# Reading the interface between a minibinder and a thioesterase family protein

The target, a thioesterase family protein from Verrucomicrobiota: MIESTCEIRVRYAETDKMGFVYHSNYFIWFEAARVQMLDELGLPYTEIEANGLMLPLIECSAKFSRPARFDDRVKIHLSIPEKPRLRLKVHYKVTCKEVHLAEGFTQHVFVDLEGRPAKPPASFMALVNKLF

The starting binder, 65 residues long: GLYEVKRMAPYFIDEAYREINRELGYTLPKFDITISFKIEQFGKRFKVTVTIEYEEGEESVIFNL

Structure prediction before any mutation:
């Protein structure tokens, strides 16, 4: 399976007037974690797009258990436990100092530049075949 | 297009939370809730559904784009 850990330092702009991170910002953190994971695999998003493919989000979900606050050092633990096929499902666990804050998933599909479903890049599938 | 709708997902999530609070007449807890987002495409138009599940129930907001 694929795993990656991304660290985020919470900024004031990410918090509401009570000092809690807005729910929406967790999904931005999930995106940062995906970008980092692809970089680590040697398949940066920019290279995927240069080859005429995009990887849009079609569904996401998160369960929020505890707050994140300004200046927290938050870890996003990304995993892809199941071999991707037509869709890529990515799981996330969010912690701060080993305390569980939230968990969720995102689901994506490869599309061409016109938004039509497309095959994943051959290089992506080669890596997936090695790792699963 | 779909890429632009994807980039607006955080906005829809925050807007849906506010809309549901307004409709209920009270503020949902910020924790022990599950927020989900789904995009469906119908030709050139999009339907975005945001669902919030909480202890007492479940509410959804639909955005037609």
């Amino acid at each position: 399976m694929i795993e990656s850990t991304c660290e985020i330092r919470v900024r004031y702009a990410e918090t509401d007037k009570m000092g809690f991170v807005y729910h929406s910002n967790y999904f931005i953190w999930f995106e940062a974690a995906r970008v980092q994971m692809l970089d680590e695999l040697g398949l940066p998003y920019t290279e995927i797009e240069a080859n005429g493919l995009m990887l849009p989000l079609i569904e996401c979900s998160a369960k929020f258990s505890r707050p994140a606050r300004f200046d927290d050092r938050v870890k996003i633990h990304l995993s892809i436990p199941e071999k991707p096929r037509l869709r890529l499902k990515v799981h996330y666990k969010v912690t701060c100092k080993e305390v569980h804050l939230a968990e969720g998933f995102t689901q994506h599909v490869f599309v061409d530049l016109e938004g039509r479903p497309a095959k994943p890049p051959a290089s992506f599938m080669a890596l997936v075949n090695k790792l699963f | 297009g779909l890429y632009e709708v994807k980039r607006m997902a955080p906005y829809f999530i925050d807007e849906a939370y506010r809309e549901i609070n307004r409709e209920l007449g009270y503020t949902l807890p910020k924790f022990d809730i599950t927020i989900s987002f789904k995009i469906e495409q119908f030709g050139k138009r999009f339907k975005v559904t945001v669902t919030i599940e909480y202890e007492e129930g479940e509410e959804s907001v639909i955005f037609n784009l």

The binder's first strand pairs with a target strand through backbone hydrogen bonds to target Ile58, Cys60, Ala62 and Phe64. Its first helix lies across target Met54, Pro56 and Leu57 and the target helix bearing His23, Ser24, Phe27 and Ile28. The connecting loop reaches target Asp16, Phe20 and Ser65 to Pro67.

All structures here are computed models, and every binding outcome is a prediction drawn from them, not a measurement. Each step makes substitutions in the baseline, the best binder so far.

## Step 1: Y3F

Problem: Would you expect Y3F, in the helix, to help the binder engage the target?

Solution: No, predicted engagement seems unaffected. Binder Tyr3 rests against target Met54, while phenylalanine, lacking the hydroxyl, only grazes it. That looser contact appears to cost little. The baseline stays.

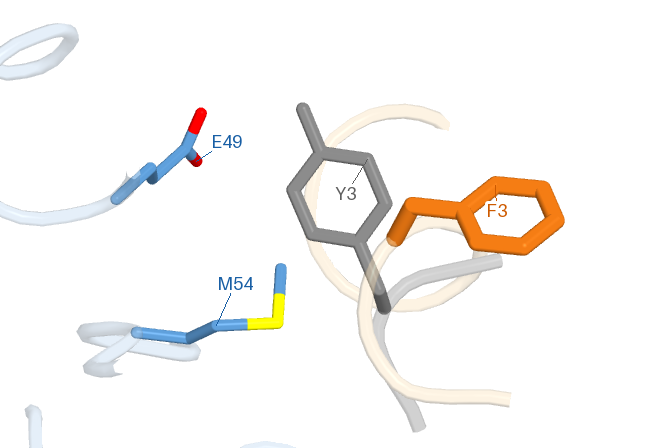
Y3F beside target Glu49 and Met54, with the old side chain gray, the new one orange and target residues blue. Here and below, any dashes link polar atoms that lie close in one sampled model; the text follows the consensus of the predictions, so the two can differ.

## Step 2: F37L

Problem: In which direction does F37L, in the strand, push binding?

Solution: Sharply upward, by prediction. Binder Phe37 touches target Leu57 and Cys60; leucine keeps only the Cys60 packing and backbone hydrogen bond. Since contacts are lost, a plausible inference is that the bulky, rigid ring fits poorly where the strands pair. F37L enters the baseline.

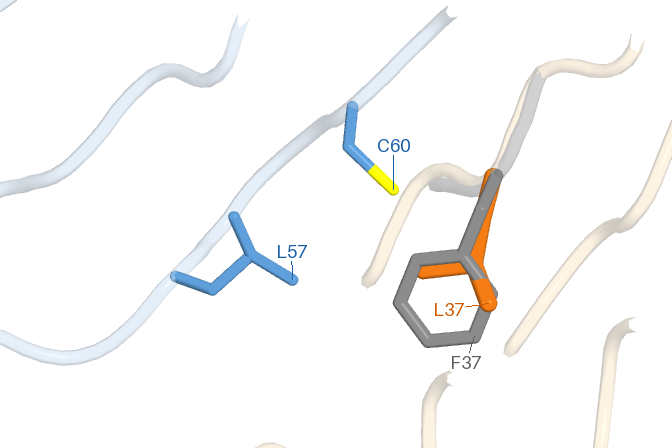
F37L with target Leu57 and Cys60.

## Step 3: F31I and I35V

Problem: Does the variant with F31I in the loop and I35V in the strand retain less affinity than the baseline?

Solution: No, it is predicted to retain about the same. Binder Ile31 keeps the ring's contacts with target Ser65, Arg66 and Pro67 but misses Phe20 and Phe64. Binder Val35, one carbon smaller than isoleucine, still meets target His23 and Phe64. The pair is not kept.

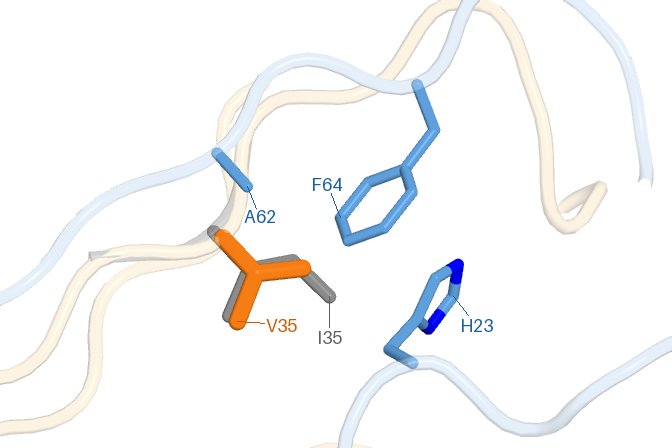
I35V with target His23, Ala62 and Phe64.

## Step 4: K30H

Problem: Should K30H, in the loop, help engagement?

Solution: No, modelled engagement is essentially unchanged. Binder Lys30 forms a salt bridge with target Asp16. Histidine offers a hydrogen bond instead and lies against target Phe20 and His23, while binder Phe31 loses some packing. These changes may cancel. Lys30 stays.

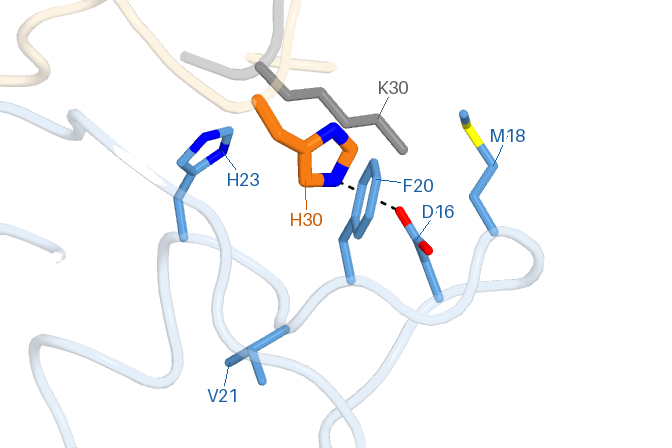
K30H with target Asp16, Phe20 and His23.

## Step 5: I33M

Problem: Which way does I33M, in the strand, move binding?

Solution: Nowhere; predicted binding stays put. Methionine preserves the backbone hydrogen bond to target Phe64, and its longer, flexible side chain adds packing against target His23 and Phe64. The extra contact brings no evident benefit, so the binder keeps Ile33.

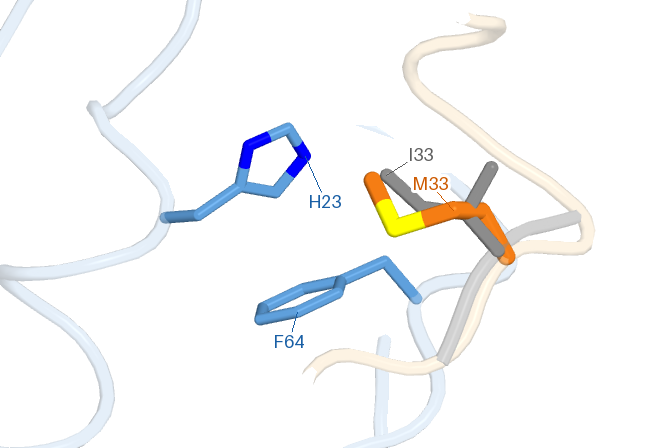
I33M with target His23 and Phe64.

## Step 6: E23R and F31I

Problem: Does combining E23R in the helix with F31I in the loop leave less affinity?

Solution: No, this variant is predicted to hold more. Binder position 23 makes no lasting target contact as glutamate or arginine, and binder Ile31 touches only target Ser65 and Arg66, giving up Phe20, Phe64 and Pro67. These contacts do not explain the gain, and neither substitution is tested alone. Both enter the baseline.

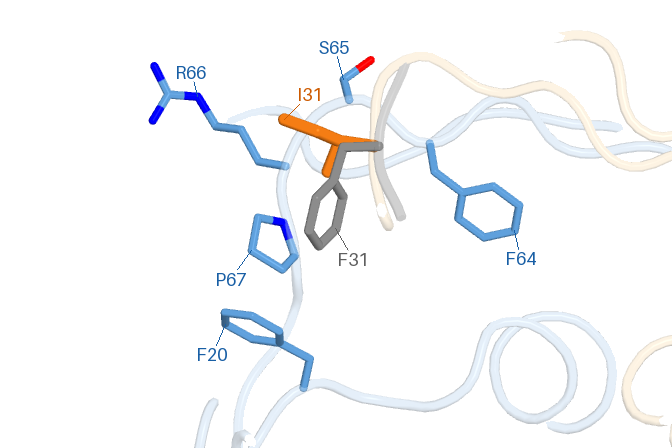
F31I with target Phe20 and Phe64 to Pro67.

## Step 7: P10T and I35Q

Problem: Would you expect P10T in the helix, with I35Q in the strand, to help engagement?

Solution: No, the pair is expected to hinder it. Binder Thr10 keeps proline's contact with target Ile28 and adds Ser24. Binder Gln35 hydrogen-bonds to target His23 but loses isoleucine's packing against that residue and target Phe64. A polar amide may suit these rings poorly, though either substitution could be responsible. Both are dropped.

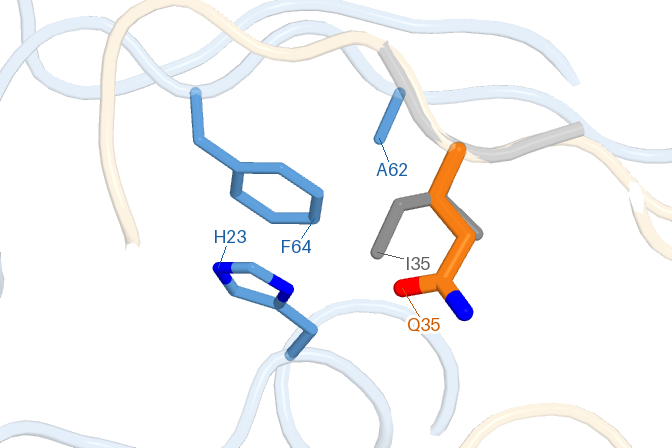
I35Q with target His23, Ala62 and Phe64.

## Step 8: Y3I and Y17Q

Problem: In which direction do the helix substitutions Y3I and Y17Q push binding?

Solution: Neither way, in the prediction. In this baseline, binder Tyr3 hydrogen-bonds to target Glu49; isoleucine loses that bond but still touches target Met54. Binder Gln17 maintains tyrosine's contact with target His23 and adds a hydrogen bond to it, perhaps compensating. The baseline stands.

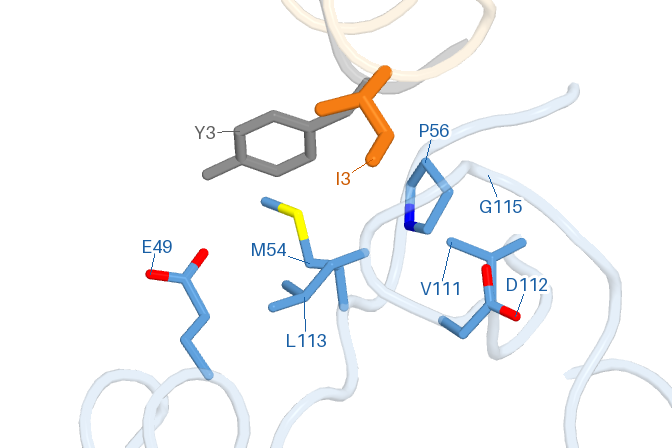
Y3I with nearby target residues, including Glu49, Met54 and Pro56.

## Step 9: L37Q

Problem: Does the strand variant L37Q retain less affinity than the baseline?

Solution: No, its computed affinity is about the same. Glutamine reproduces leucine's packing and backbone hydrogen bond with target Cys60, while some helix contacts shift. That a polar side chain serves equally well suggests size and shape matter more here than hydrophobicity. Binder Leu37 stays.

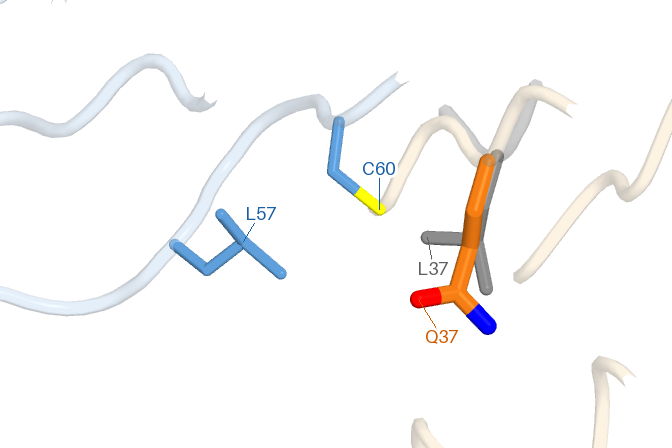
L37Q with target Leu57 and Cys60.

## Step 10: A9I and D14K

Problem: Should A9I and D14K, both in the helix, help engagement?

Solution: No, it seems unaffected in the model. Binder Ile9 settles against target Leu57, which alanine scarcely reaches. Binder Lys14 trades aspartate's hydrogen bond to target Ser24 for contact with target Tyr22. Added packing may offset the lost bond. Neither substitution is kept.

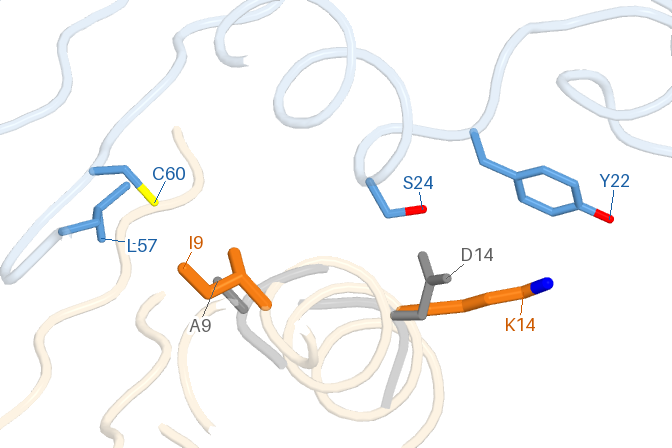
A9I and D14K with target Tyr22, Ser24, Leu57 and Cys60.

## Step 11: K30Q

Problem: Where does K30Q, in the loop, take binding?

Solution: Nowhere; the prediction holds level. Neutral glutamine gives up the salt bridge to target Asp16, leans on target Phe20 and retains the backbone hydrogen bond to target His23. As with histidine, the salt bridge looks replaceable. The baseline keeps Lys30.

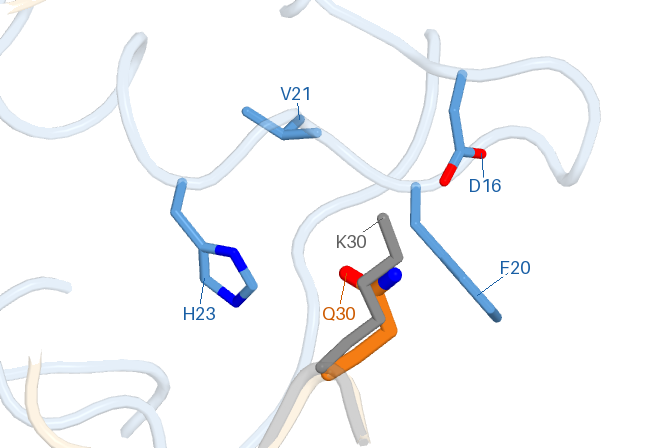
K30Q with target Asp16, Phe20, Val21 and His23.

## Step 12: Y3E

Problem: Does the helix variant Y3E hold less affinity than the baseline?

Solution: No, predicted affinity is much the same. Glutamate replaces the hydrogen bond to target Glu49 with a nearby like charge, yet still contacts target Met54. Water may screen the repulsion. Binder Tyr3 stays.

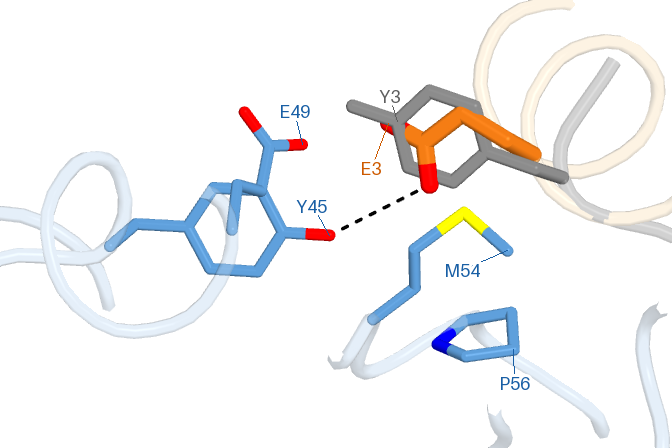
Y3E with target Tyr45, Glu49, Met54 and Pro56.

## Step 13: K6S

Problem: Would you expect K6S, in the helix, to help engagement?

Solution: Yes, it is predicted to help. Binder Lys6 puts a positive charge near target Arg34. Serine removes it while still touching target Pro56 and Leu57. Binder Arg7 also gains a salt bridge to target Glu31, and binder Leu2 and Ile31 reach target Ile58 and Pro67, respectively.

Relief of repulsion may contribute, but the close approach also disappears in steps 8 to 10 without benefit, so the smaller side chain and new contacts may matter too. K6S enters the baseline.

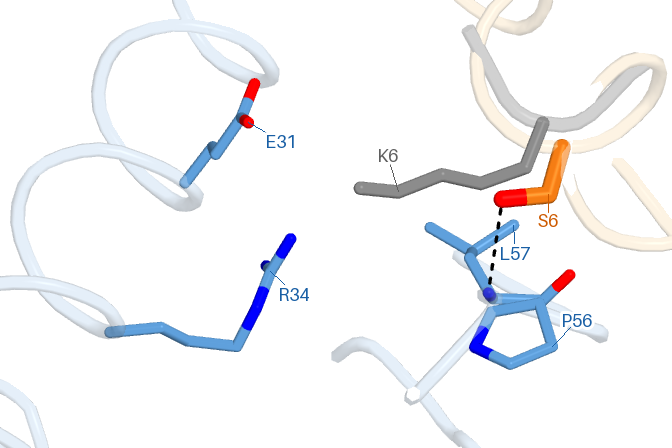
K6S with target Glu31, Arg34, Pro56 and Leu57.

## Step 14: I31Q

Problem: In which direction does I31Q, in the loop, push binding?

Solution: Modelled binding stays put. Binder Ile31 lies along target Ser65, Arg66 and Pro67, whereas glutamine meets only Ser65. Broad hydrophobic contact with this target loop seems unnecessary. The baseline is unchanged.

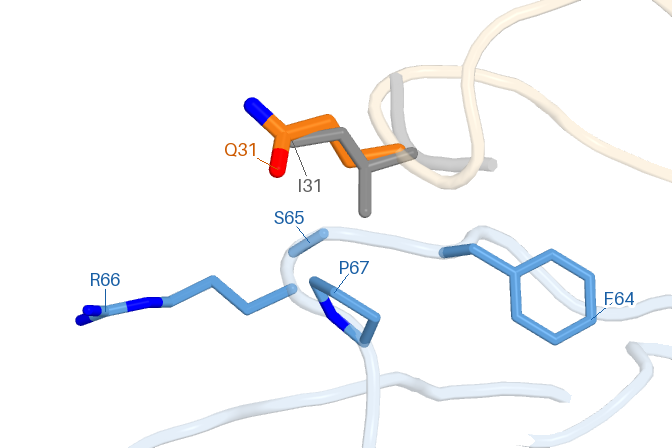
I31Q with target Phe64, Ser65, Arg66 and Pro67.

## Step 15: D14E

Problem: Does the helix variant D14E retain less affinity?

Solution: No, it is expected to retain about as much. The longer acid preserves the hydrogen bond to target Ser24 and reaches target Tyr22. Meanwhile binder Arg7 loses its salt bridge with target Glu31, possibly an even trade. Binder Asp14 stays.

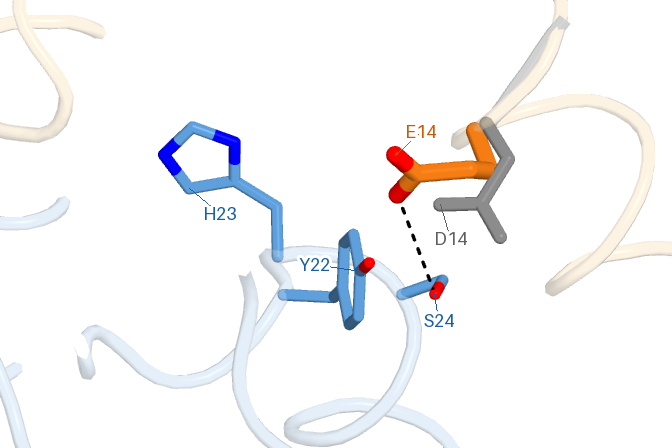
D14E with target Tyr22, His23 and Ser24.

## Step 16: T34N

Problem: Should T34N, in the strand, help engagement?

Solution: No, computed engagement hardly moves. Binder Thr34 only brushes target Ser61, Ala62 and Lys63. Asparagine hydrogen-bonds to target Ser61, but binder Ser36 loses its own bond there, so one apparently replaces the other. The baseline keeps Thr34.

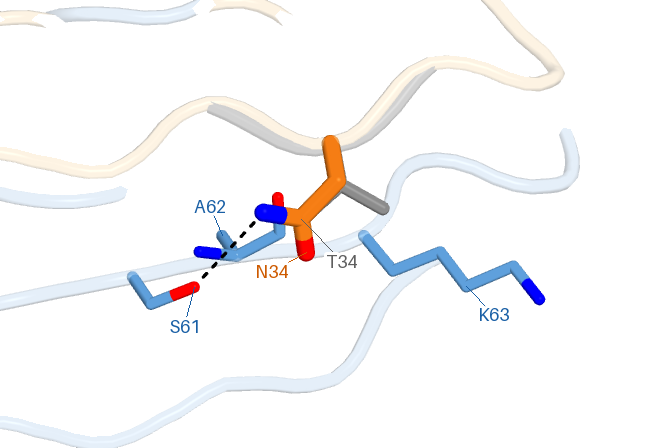
T34N with target Ser61, Ala62 and Lys63.

## The resulting design: K6S, E23R, F31I and F37L

The best design overall: GLYEVSRMAPYFIDEAYREINRRLGYTLPKIDITISLKIEQFGKRFKVTVTIEYEEGEESVIFNL

It is predicted to bind far better than the starting binder, and its interface is modelled with confidence.

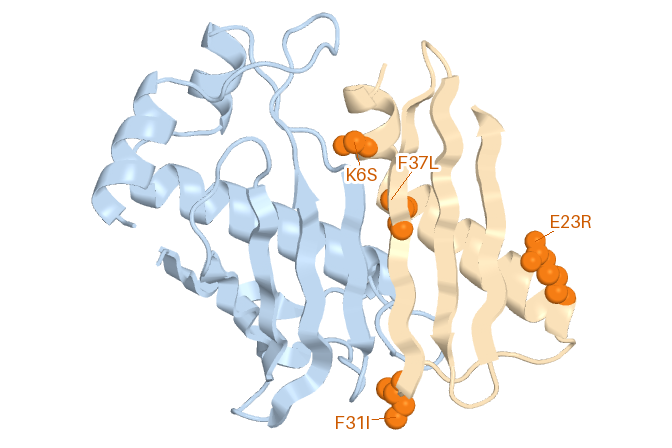
The whole complex, with the target pale blue, the binder pale orange and the K6S, E23R, F31I and F37L side chains as orange spheres.

## What this target wants from a binder

The predictions favor a binder strand, positions 32 to 39, whose backbone pairs with target Ile58 to Phe64. Binder position 37 does best with a medium, nonaromatic side chain such as leucine or glutamine; avoid phenylalanine. At binder position 35, isoleucine or valine fits against target His23 and Phe64. Avoid combining Gln35 with Thr10.

In the binder helix, the predictions favor small, neutral serine over lysine at position 6, near target Arg34. The best design also pairs Arg7 with target Glu31, while its Pro10 and Ile13 cover target Ile28 and Phe27. Binder Arg23 and Ile31 are favored together, for unclear reasons, although glutamine serves as well at 31.

Binder positions 3, 9, 14, 17, 30, 33 and 34 tolerate the alternatives tried, some only tested in pairs. At these positions, added packing or a new hydrogen bond is not enough to improve predicted binding.